The target is tRNA-specific adenosine deaminase from Psittacicella, an enzyme that converts adenosine to inosine in tRNA.

Target sequence: MELCLDLVKIAQRIGEVPIASIVVLDDKIVGIGINMPINLKDPTAHAEVLAIRDAGHRIGNYRLINSTIYATLEPCTMCAGSIIHARCKRVVFGAGDPKTGAIGGRFNLFRDFPMNHIPQVTKGVREEKVREELLKYFKKRREVQKSQKRLLRAATQLYSEK

Starting minibinder, 80 residues: GNSSDLPVTFYQLGNRYLVKFRRPDGSIGFQAVLVDPNDDDEDDRRLRRVFKFLADFYAEDQLPKEELERVYDEALRRQQ

Co-folded model of the target and the binder:
Amino acid sequence: MELCLDLVKIAQRIGEVPIASIVVLDDKIVGIGINMPINLKDPTAHAEVLAIRDAGHRIGNYRLINSTIYATLEPCTMCAGSIIHARCKRVVFGAGDPKTGAIGGRFNLFRDFPMNHIPQVTKGVREEKVREELLKYFKKRREVQKSQKRLLRAATQLYSEK
Amino acid sequence: GNSSDLPVTFYQLGNRYLVKFRRPDGSIGFQAVLVDPNDDDEDDRRLRRVFKFLADFYAEDQLPKEELERVYDEALRRQQ
Repeated sequence: MELCLDLVKIAQRIGEVPIASIVVLDDKIVGIGINMPINLKDPTAHAEVLAIRDAGHRIGNYRLINSTIYATLEPCTMCAGSIIHARCKRVVFGAGDPKTGAIGGRFNLFRDFPMNHIPQVTKGVREEKVREELLKYFKKRREVQKSQKRLLRAATQLYSEK
Repeated sequence: GNSSDLPVTFYQLGNRYLVKFRRPDGSIGFQAVLVDPNDDDEDDRRLRRVFKFLADFYAEDQLPKEELERVYDEALRRQQ
């Protein structure tokens, strides 16, 4: 999880939500993903999907049997489905996601809809640090949006007074 | 094949940090990652360390040194 917490700093610097993921197999990192849907112009470019694709390319196999996938934020429906198809043995995540989390946050895909393969789940790893990075990002985004709204309101008021 | 087919790769040339994107439509994009070399903040130390790891992890995808400098400067200009 420590590597993921460092990887999110890159996401922040390139204007992405600070979410990261790694895939580990045989005690080696085999895949790395940093959340990048904006830069890749790809709505599926979540950290977990990118990490799984990177691992599949590196090992030459889409089946990541006996692997552990780490994610800073609880996987959404798409990412949870990708983890199942990759046959990951274990999913480890930091912070739960009450809006879109598919492994207990919003709903639990693994429990509520039994599948042929169900990864083991470990949650809460470095949760406080993960939440801190996310809160820092969203606080900055809100301040930018407030400034843009103030500039728009000022411009609209100036134009209307002409 | 090689790392040039990956959607994301990472480069470091001195204190220049660059992310390369291969988008679904085949277009190539770059993002310069700004790190103050004189800033000894713990977050910046961790970022420099992890970026070095990434550059080594994706080392098989090479660009000529002059091309890296040009692409970095162009990416930085677009981000301003």

The target's site spans helices, a strand and loops, mixing hydrophobic residues (Leu7, Ile10, Ile14, Ile32, Leu40) with charged ones (Asp6, Lys9, Arg13). All structures and binding effects here are computed predictions, not measurements.

Each mutant is compared with the reference, the best design so far. Residues belong to the binder unless identified as the target's.

## Phe21Leu + Asp43Phe + Leu47Ile

Is predicted binding gained or reduced with Phe21Leu + Asp43Phe + Leu47Ile?

Prediction: Neither; it's about the same.

Strand residue Leu21 loses target Ile14, and helix residue Ile47 loses target Ile10. Phe43 trades a salt bridge to target Lys9 for broader packing, which may compensate. The starting design remains the reference.

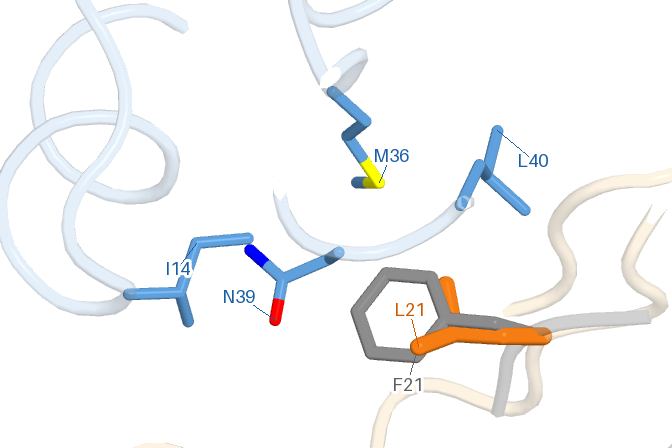
Phe21Leu with target Ile14, Met36, Asn39 and Leu40, showing the old side chain in gray, the new in orange and target residues in blue. Only one of the repeated predictions is pictured each time, with dashes for its possible hydrogen bonds; the text goes by what most predictions agree on, which may be fewer bonds.

## Arg23Gly

What is the net effect of Arg23Gly on modelled binding?

Prediction: A net loss.

Arg23, on the second strand, hydrogen-bonds to the backbone of target Asn39 and lies against target Leu40 and Lys41. Glycine gives up nearly all of this, which apparently outweighs removing a positive charge near that lysine.

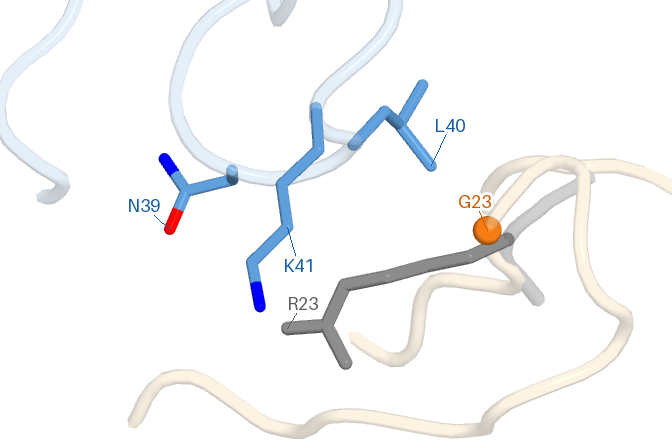
Arg23Gly with target Asn39, Leu40 and Lys41.

## Pro7Met + Arg22Tyr + Asp44Phe

Is Pro7Met + Arg22Tyr + Asp44Phe a gain, a loss or neutral for predicted binding?

Prediction: A large loss.

In the reference, Pro7 rests on target Leu40, Arg22 grazes it, and Asp44 pairs with target Arg13. The mutant cannot be placed reliably, so its contacts are unknown. Losing proline's loop rigidity might contribute.

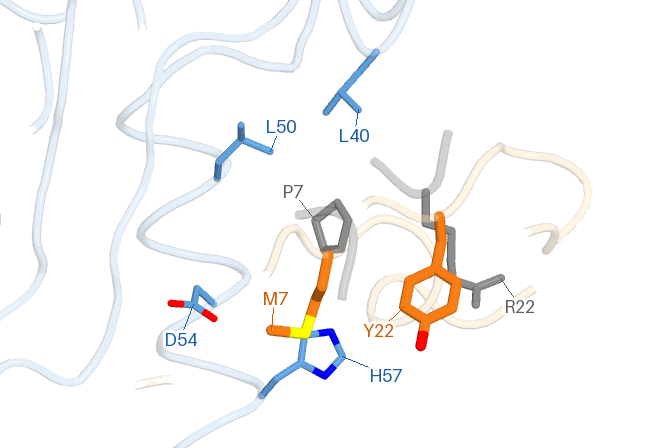
Pro7Met + Arg22Tyr with target Leu40, Leu50, Asp54 and His57.

## Val19Met + Val50Lys + Phe57Tyr

Is Val19Met + Val50Lys + Phe57Tyr expected to hold the target more tightly?

Prediction: Seemingly not; its grip loosens sharply.

No trustworthy complex emerges. In the reference, Val19 makes only light contact, while Val50 and Phe57 cover largely hydrophobic patches. Burying lysine's charge against target Leu7 and Ile10 is a plausible cost, though it is not tested alone.

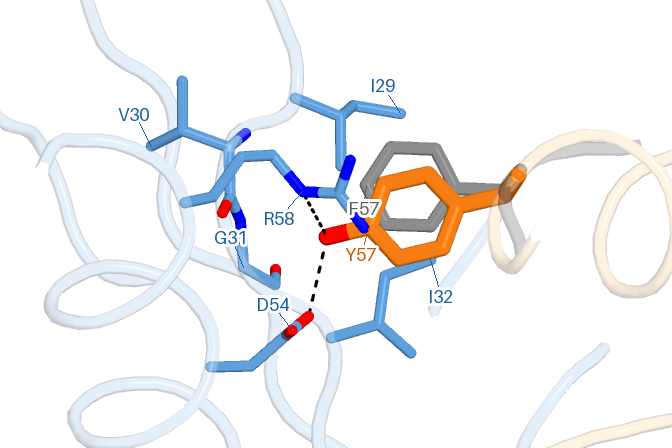
Phe57Tyr with target Ile29, Val30, Ile32 and Arg58.

## Leu6Ile

How does Leu6Ile alter the computed interaction?

Prediction: It leaves it essentially unaltered.

Both side chains lean on target His57 from the binder's opening loop. They match in size and hydrophobicity, and the different branching seems to matter little.

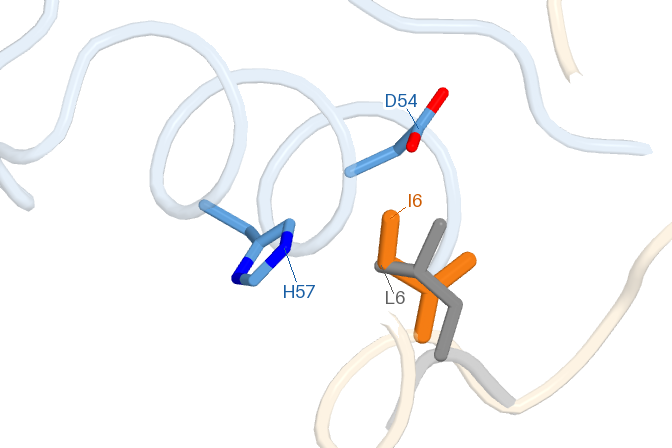
Leu6Ile with target Asp54 and His57.

## Gln31Gly + Arg46His + Phe53His

What does Gln31Gly + Arg46His + Phe53His do to predicted affinity?

Prediction: Lowers it greatly.

Gly31 drops the hydrogen bond to target Asn39, His46 lacks the salt bridges to target Glu2 and Asp6, and His53 leaves target Leu3 and Ile32. Any of these losses could contribute.

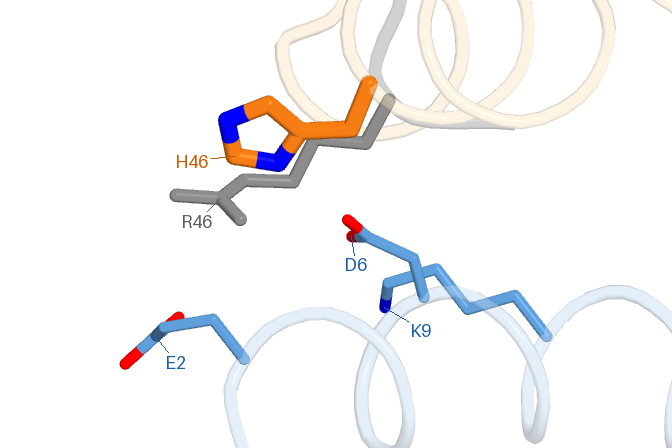
Arg46His with target Glu2, Asp6 and Lys9.

## Asn2Asp + Leu6Trp + Phe57Val

Is modelled binding gained or reduced with Asn2Asp + Leu6Trp + Phe57Val?

Prediction: Reduced.

Phe57 spans target Ile29, Val30, Ile32 and Arg58, a patch valine seems too short to cover. Asp2 also loses a backbone hydrogen bond to target His57, and Trp6 shifts to target Leu50 and Asp54, so the blame may be shared.

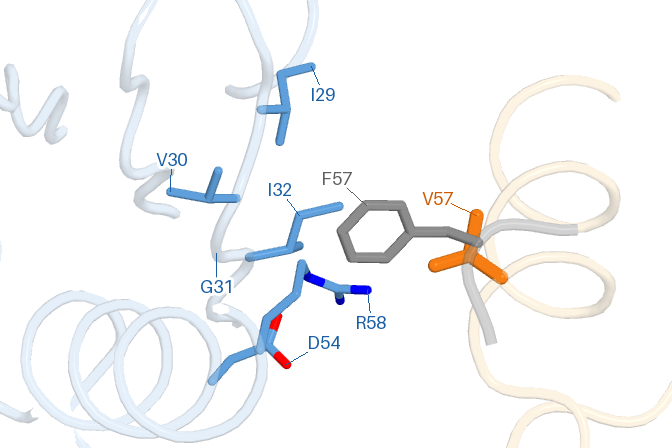
Phe57Val with target Ile29, Val30, Ile32 and Arg58.

## Leu47Glu

What net effect on binding is expected from Leu47Glu?

Prediction: A net loss.

Leu47 fits against target Lys9, Ile10 and Arg13. Glutamate keeps only the arginine, forming a salt bridge while Asp44 loses its own. The mutant seemingly sacrifices hydrophobic packing just to relocate an ion pair.

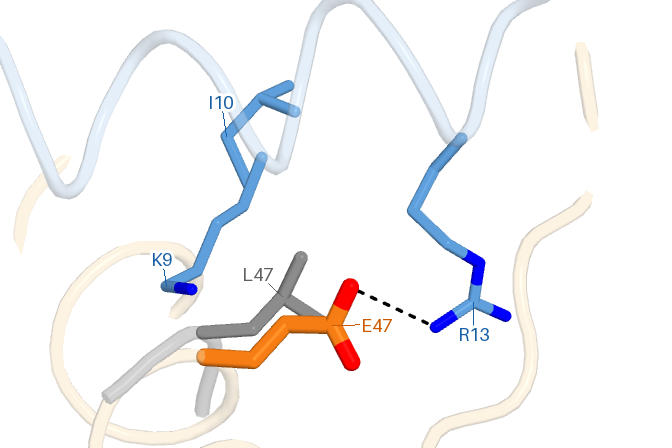
Leu47Glu with target Lys9, Ile10 and Arg13.

## Phe21Tyr + Gln31Ala + Val33Phe

For computed binding, is Phe21Tyr + Gln31Ala + Val33Phe a gain, a loss or neutral?

Prediction: Neutral.

Tyr21 lets go of target Ile14, and Ala31 cannot keep the hydrogen bond to target Asn39. The larger Phe33 reaches that isoleucine from a loop, perhaps offsetting both losses.

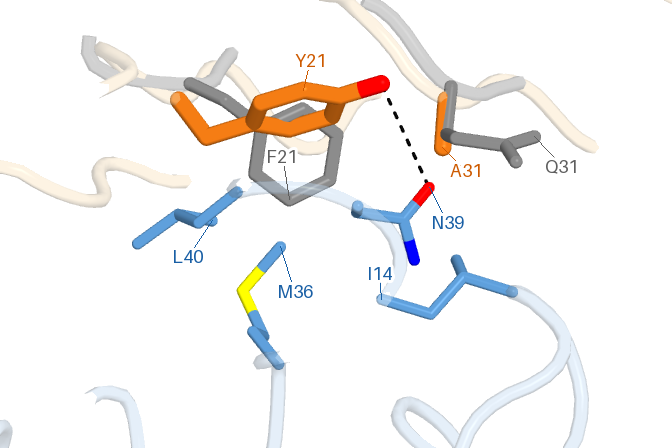
Phe21Tyr + Gln31Ala with target Ile14, Met36, Asn39 and Leu40.

## Phe10Tyr + Asp44Asn

Is Phe10Tyr + Asp44Asn predicted to grip the target more tightly?

Prediction: Seemingly yes.

Tyr10 only brushes target Ile34, where phenylalanine nestled, and Asn44 replaces the salt bridge to target Arg13 with a hydrogen bond. The opening loop gains contact with target Leu50 and Asp54, but other contacts disappear, leaving no clear explanation. This mutant becomes the reference.

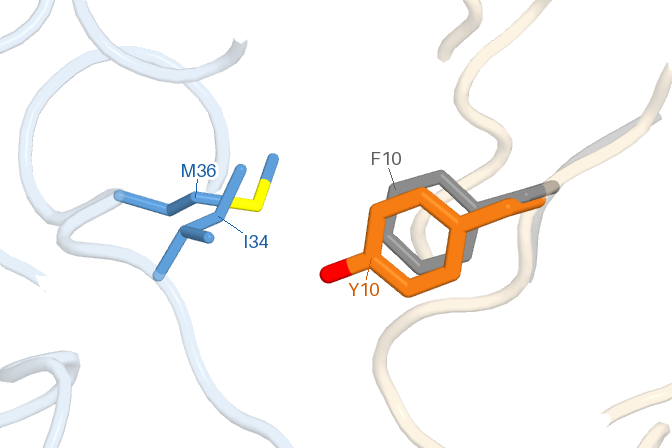
Phe10Tyr with target Ile34 and Met36.

## Tyr11Leu

How does Tyr11Leu change the modelled interaction?

Prediction: The interaction is enhanced.

Neither side chain at this first-strand position keeps contact with the target. Val8 regains target Leu40 and Val19 settles onto target Met36, suggesting an indirect effect on how the sheet sits. Leu11 is carried forward.

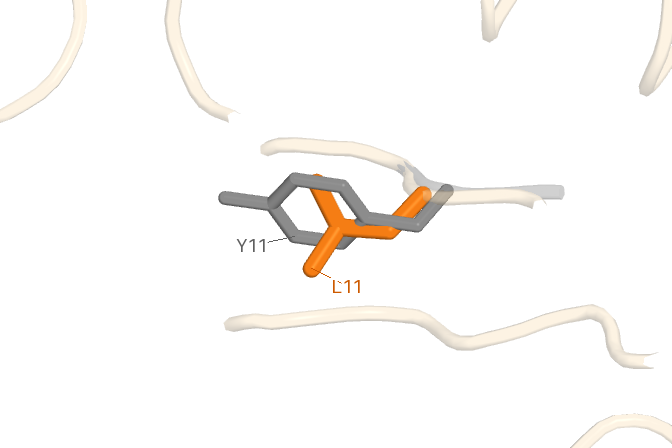
Tyr11Leu, with no target residue near enough to draw.

## Arg22Val + Pro24Gln + Phe53His

What does Arg22Val + Pro24Gln + Phe53His do to computed affinity?

Prediction: Leaves it about unchanged.

Position 22 stays marginal, and loop residue Gln24 turns simple contact with target Asp42 into a hydrogen bond. That may balance the more polar His53, which keeps target Leu3 but loses target Ile29 and Ile32. The reference stands.

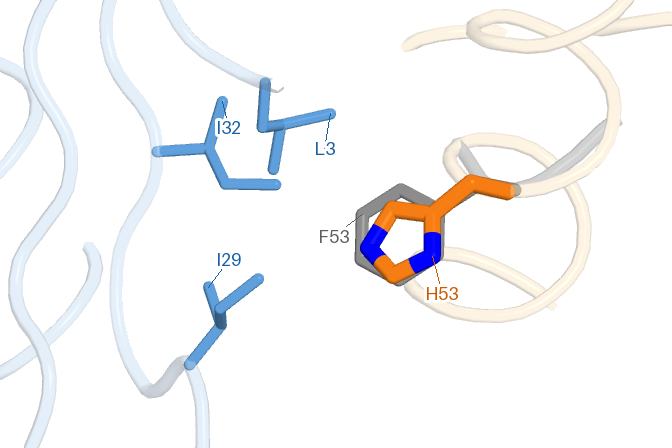
Phe53His with target Leu3, Ile29 and Ile32.

## Tyr10Phe + Gln12Ala + Gln31Arg

Is predicted binding gained or reduced with Tyr10Phe + Gln12Ala + Gln31Arg?

Prediction: Gained.

The restored Phe10 sits against target Ile10 and Ile34. On the third strand, Arg31 keeps the hydrogen bond to target Asn39 and adds one to the backbone of target Ile14, plausibly through its longer reach. Position 12 stays off the interface. No single mutation can claim the credit, and all three enter the reference.

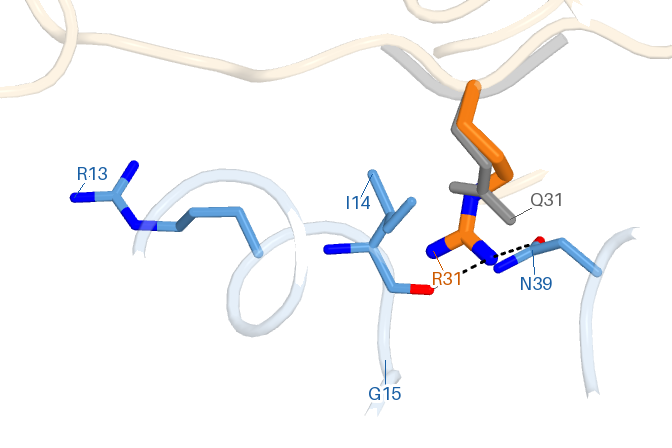
Gln31Arg with target Arg13, Ile14, Gly15 and Asn39.

## Pro7Val + Leu47Phe + Phe53Tyr

What is the net effect of Pro7Val + Leu47Phe + Phe53Tyr on modelled binding?

Prediction: A net loss.

Val7 loses target Arg53, Phe47 loses target Lys9, and Tyr53 loses target Ile29 and Ile32. Leu34's backbone hydrogen bond to target Arg13 also goes. The bulkier helix residues may fit less snugly.

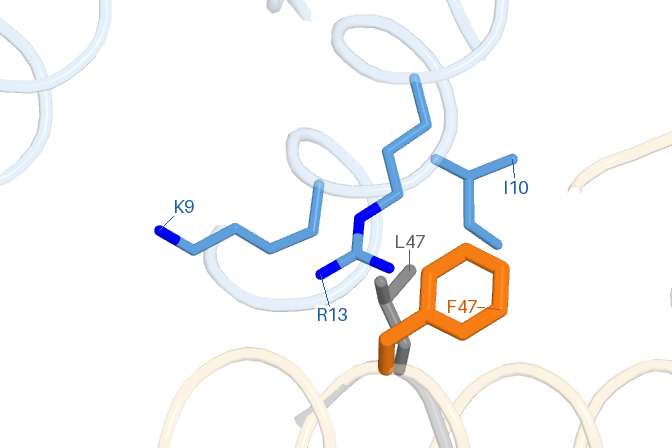
Leu47Phe with target Lys9, Ile10 and Arg13.

## Arg46Glu + Phe51Pro

Does Arg46Glu + Phe51Pro count as a gain, a loss or neutral for predicted binding?

Prediction: A large loss.

Glu46 pairs with target Lys9 but puts negative charge beside target Asp6, arginine's former partner. Pro51 loses target Ile10 and may distort the helix, since Val50 and Leu54 also shed contacts. The two effects cannot be separated.

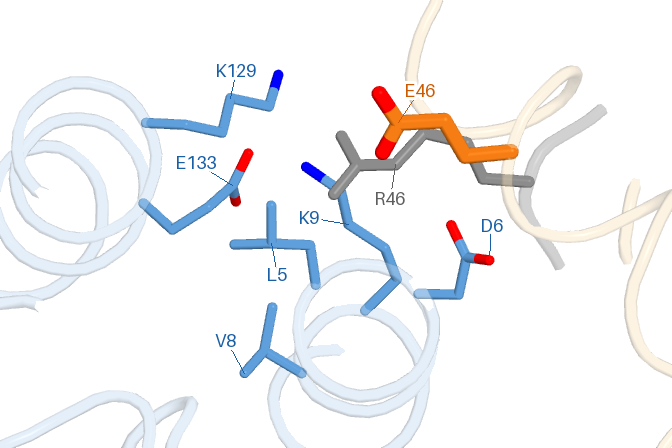
Arg46Glu with target Asp6, Lys9, Lys129 and Glu133.

## What this target wants

The best design overall: GNSSDLPVTFLALGNRYLVKFRRPDGSIGFRAVLVDPNDDDEDNRRLRRVFKFLADFYAEDQLPKEELERVYDEALRRQQ

It carries Tyr11Leu + Gln12Ala + Gln31Arg + Asp44Asn and is predicted to bind far better than the start, with a confidently modelled interface.

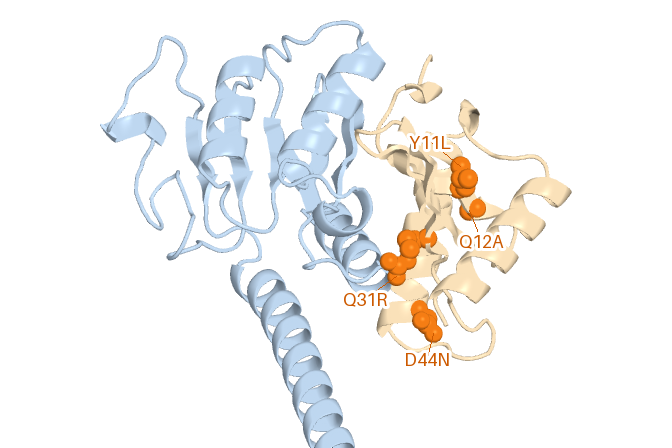
The final complex, with the target pale blue, the binder pale orange and side chains that differ from the start as orange spheres.

The predictions favor an unbroken helix with a hydrophobic face. Leu47, Val50, Phe51 and Leu54 cover the region around target Leu7 and Ile10, while Phe53 and Phe57 reach target Ile29 and Ile32. At the polar edge, Arg46 meets target Asp6, Asp43 meets target Lys9, and Asn44 meets target Arg13.

On the sheet, they favor hydrophobic Val8, Phe10, Val19 and Phe21 around target Ile34, Met36 and Leu40, with long hydrogen-bond donors at 23 and 31 reaching target Asn39. Leucine beats tyrosine at 11 without steady target contact.

The clearest things to avoid are glycine at 23 and glutamate at 47, each predicted to weaken binding on its own. Combined mutants argue more tentatively against replacing Arg46, adding charge at 50, placing proline at 51 or shrinking Phe57.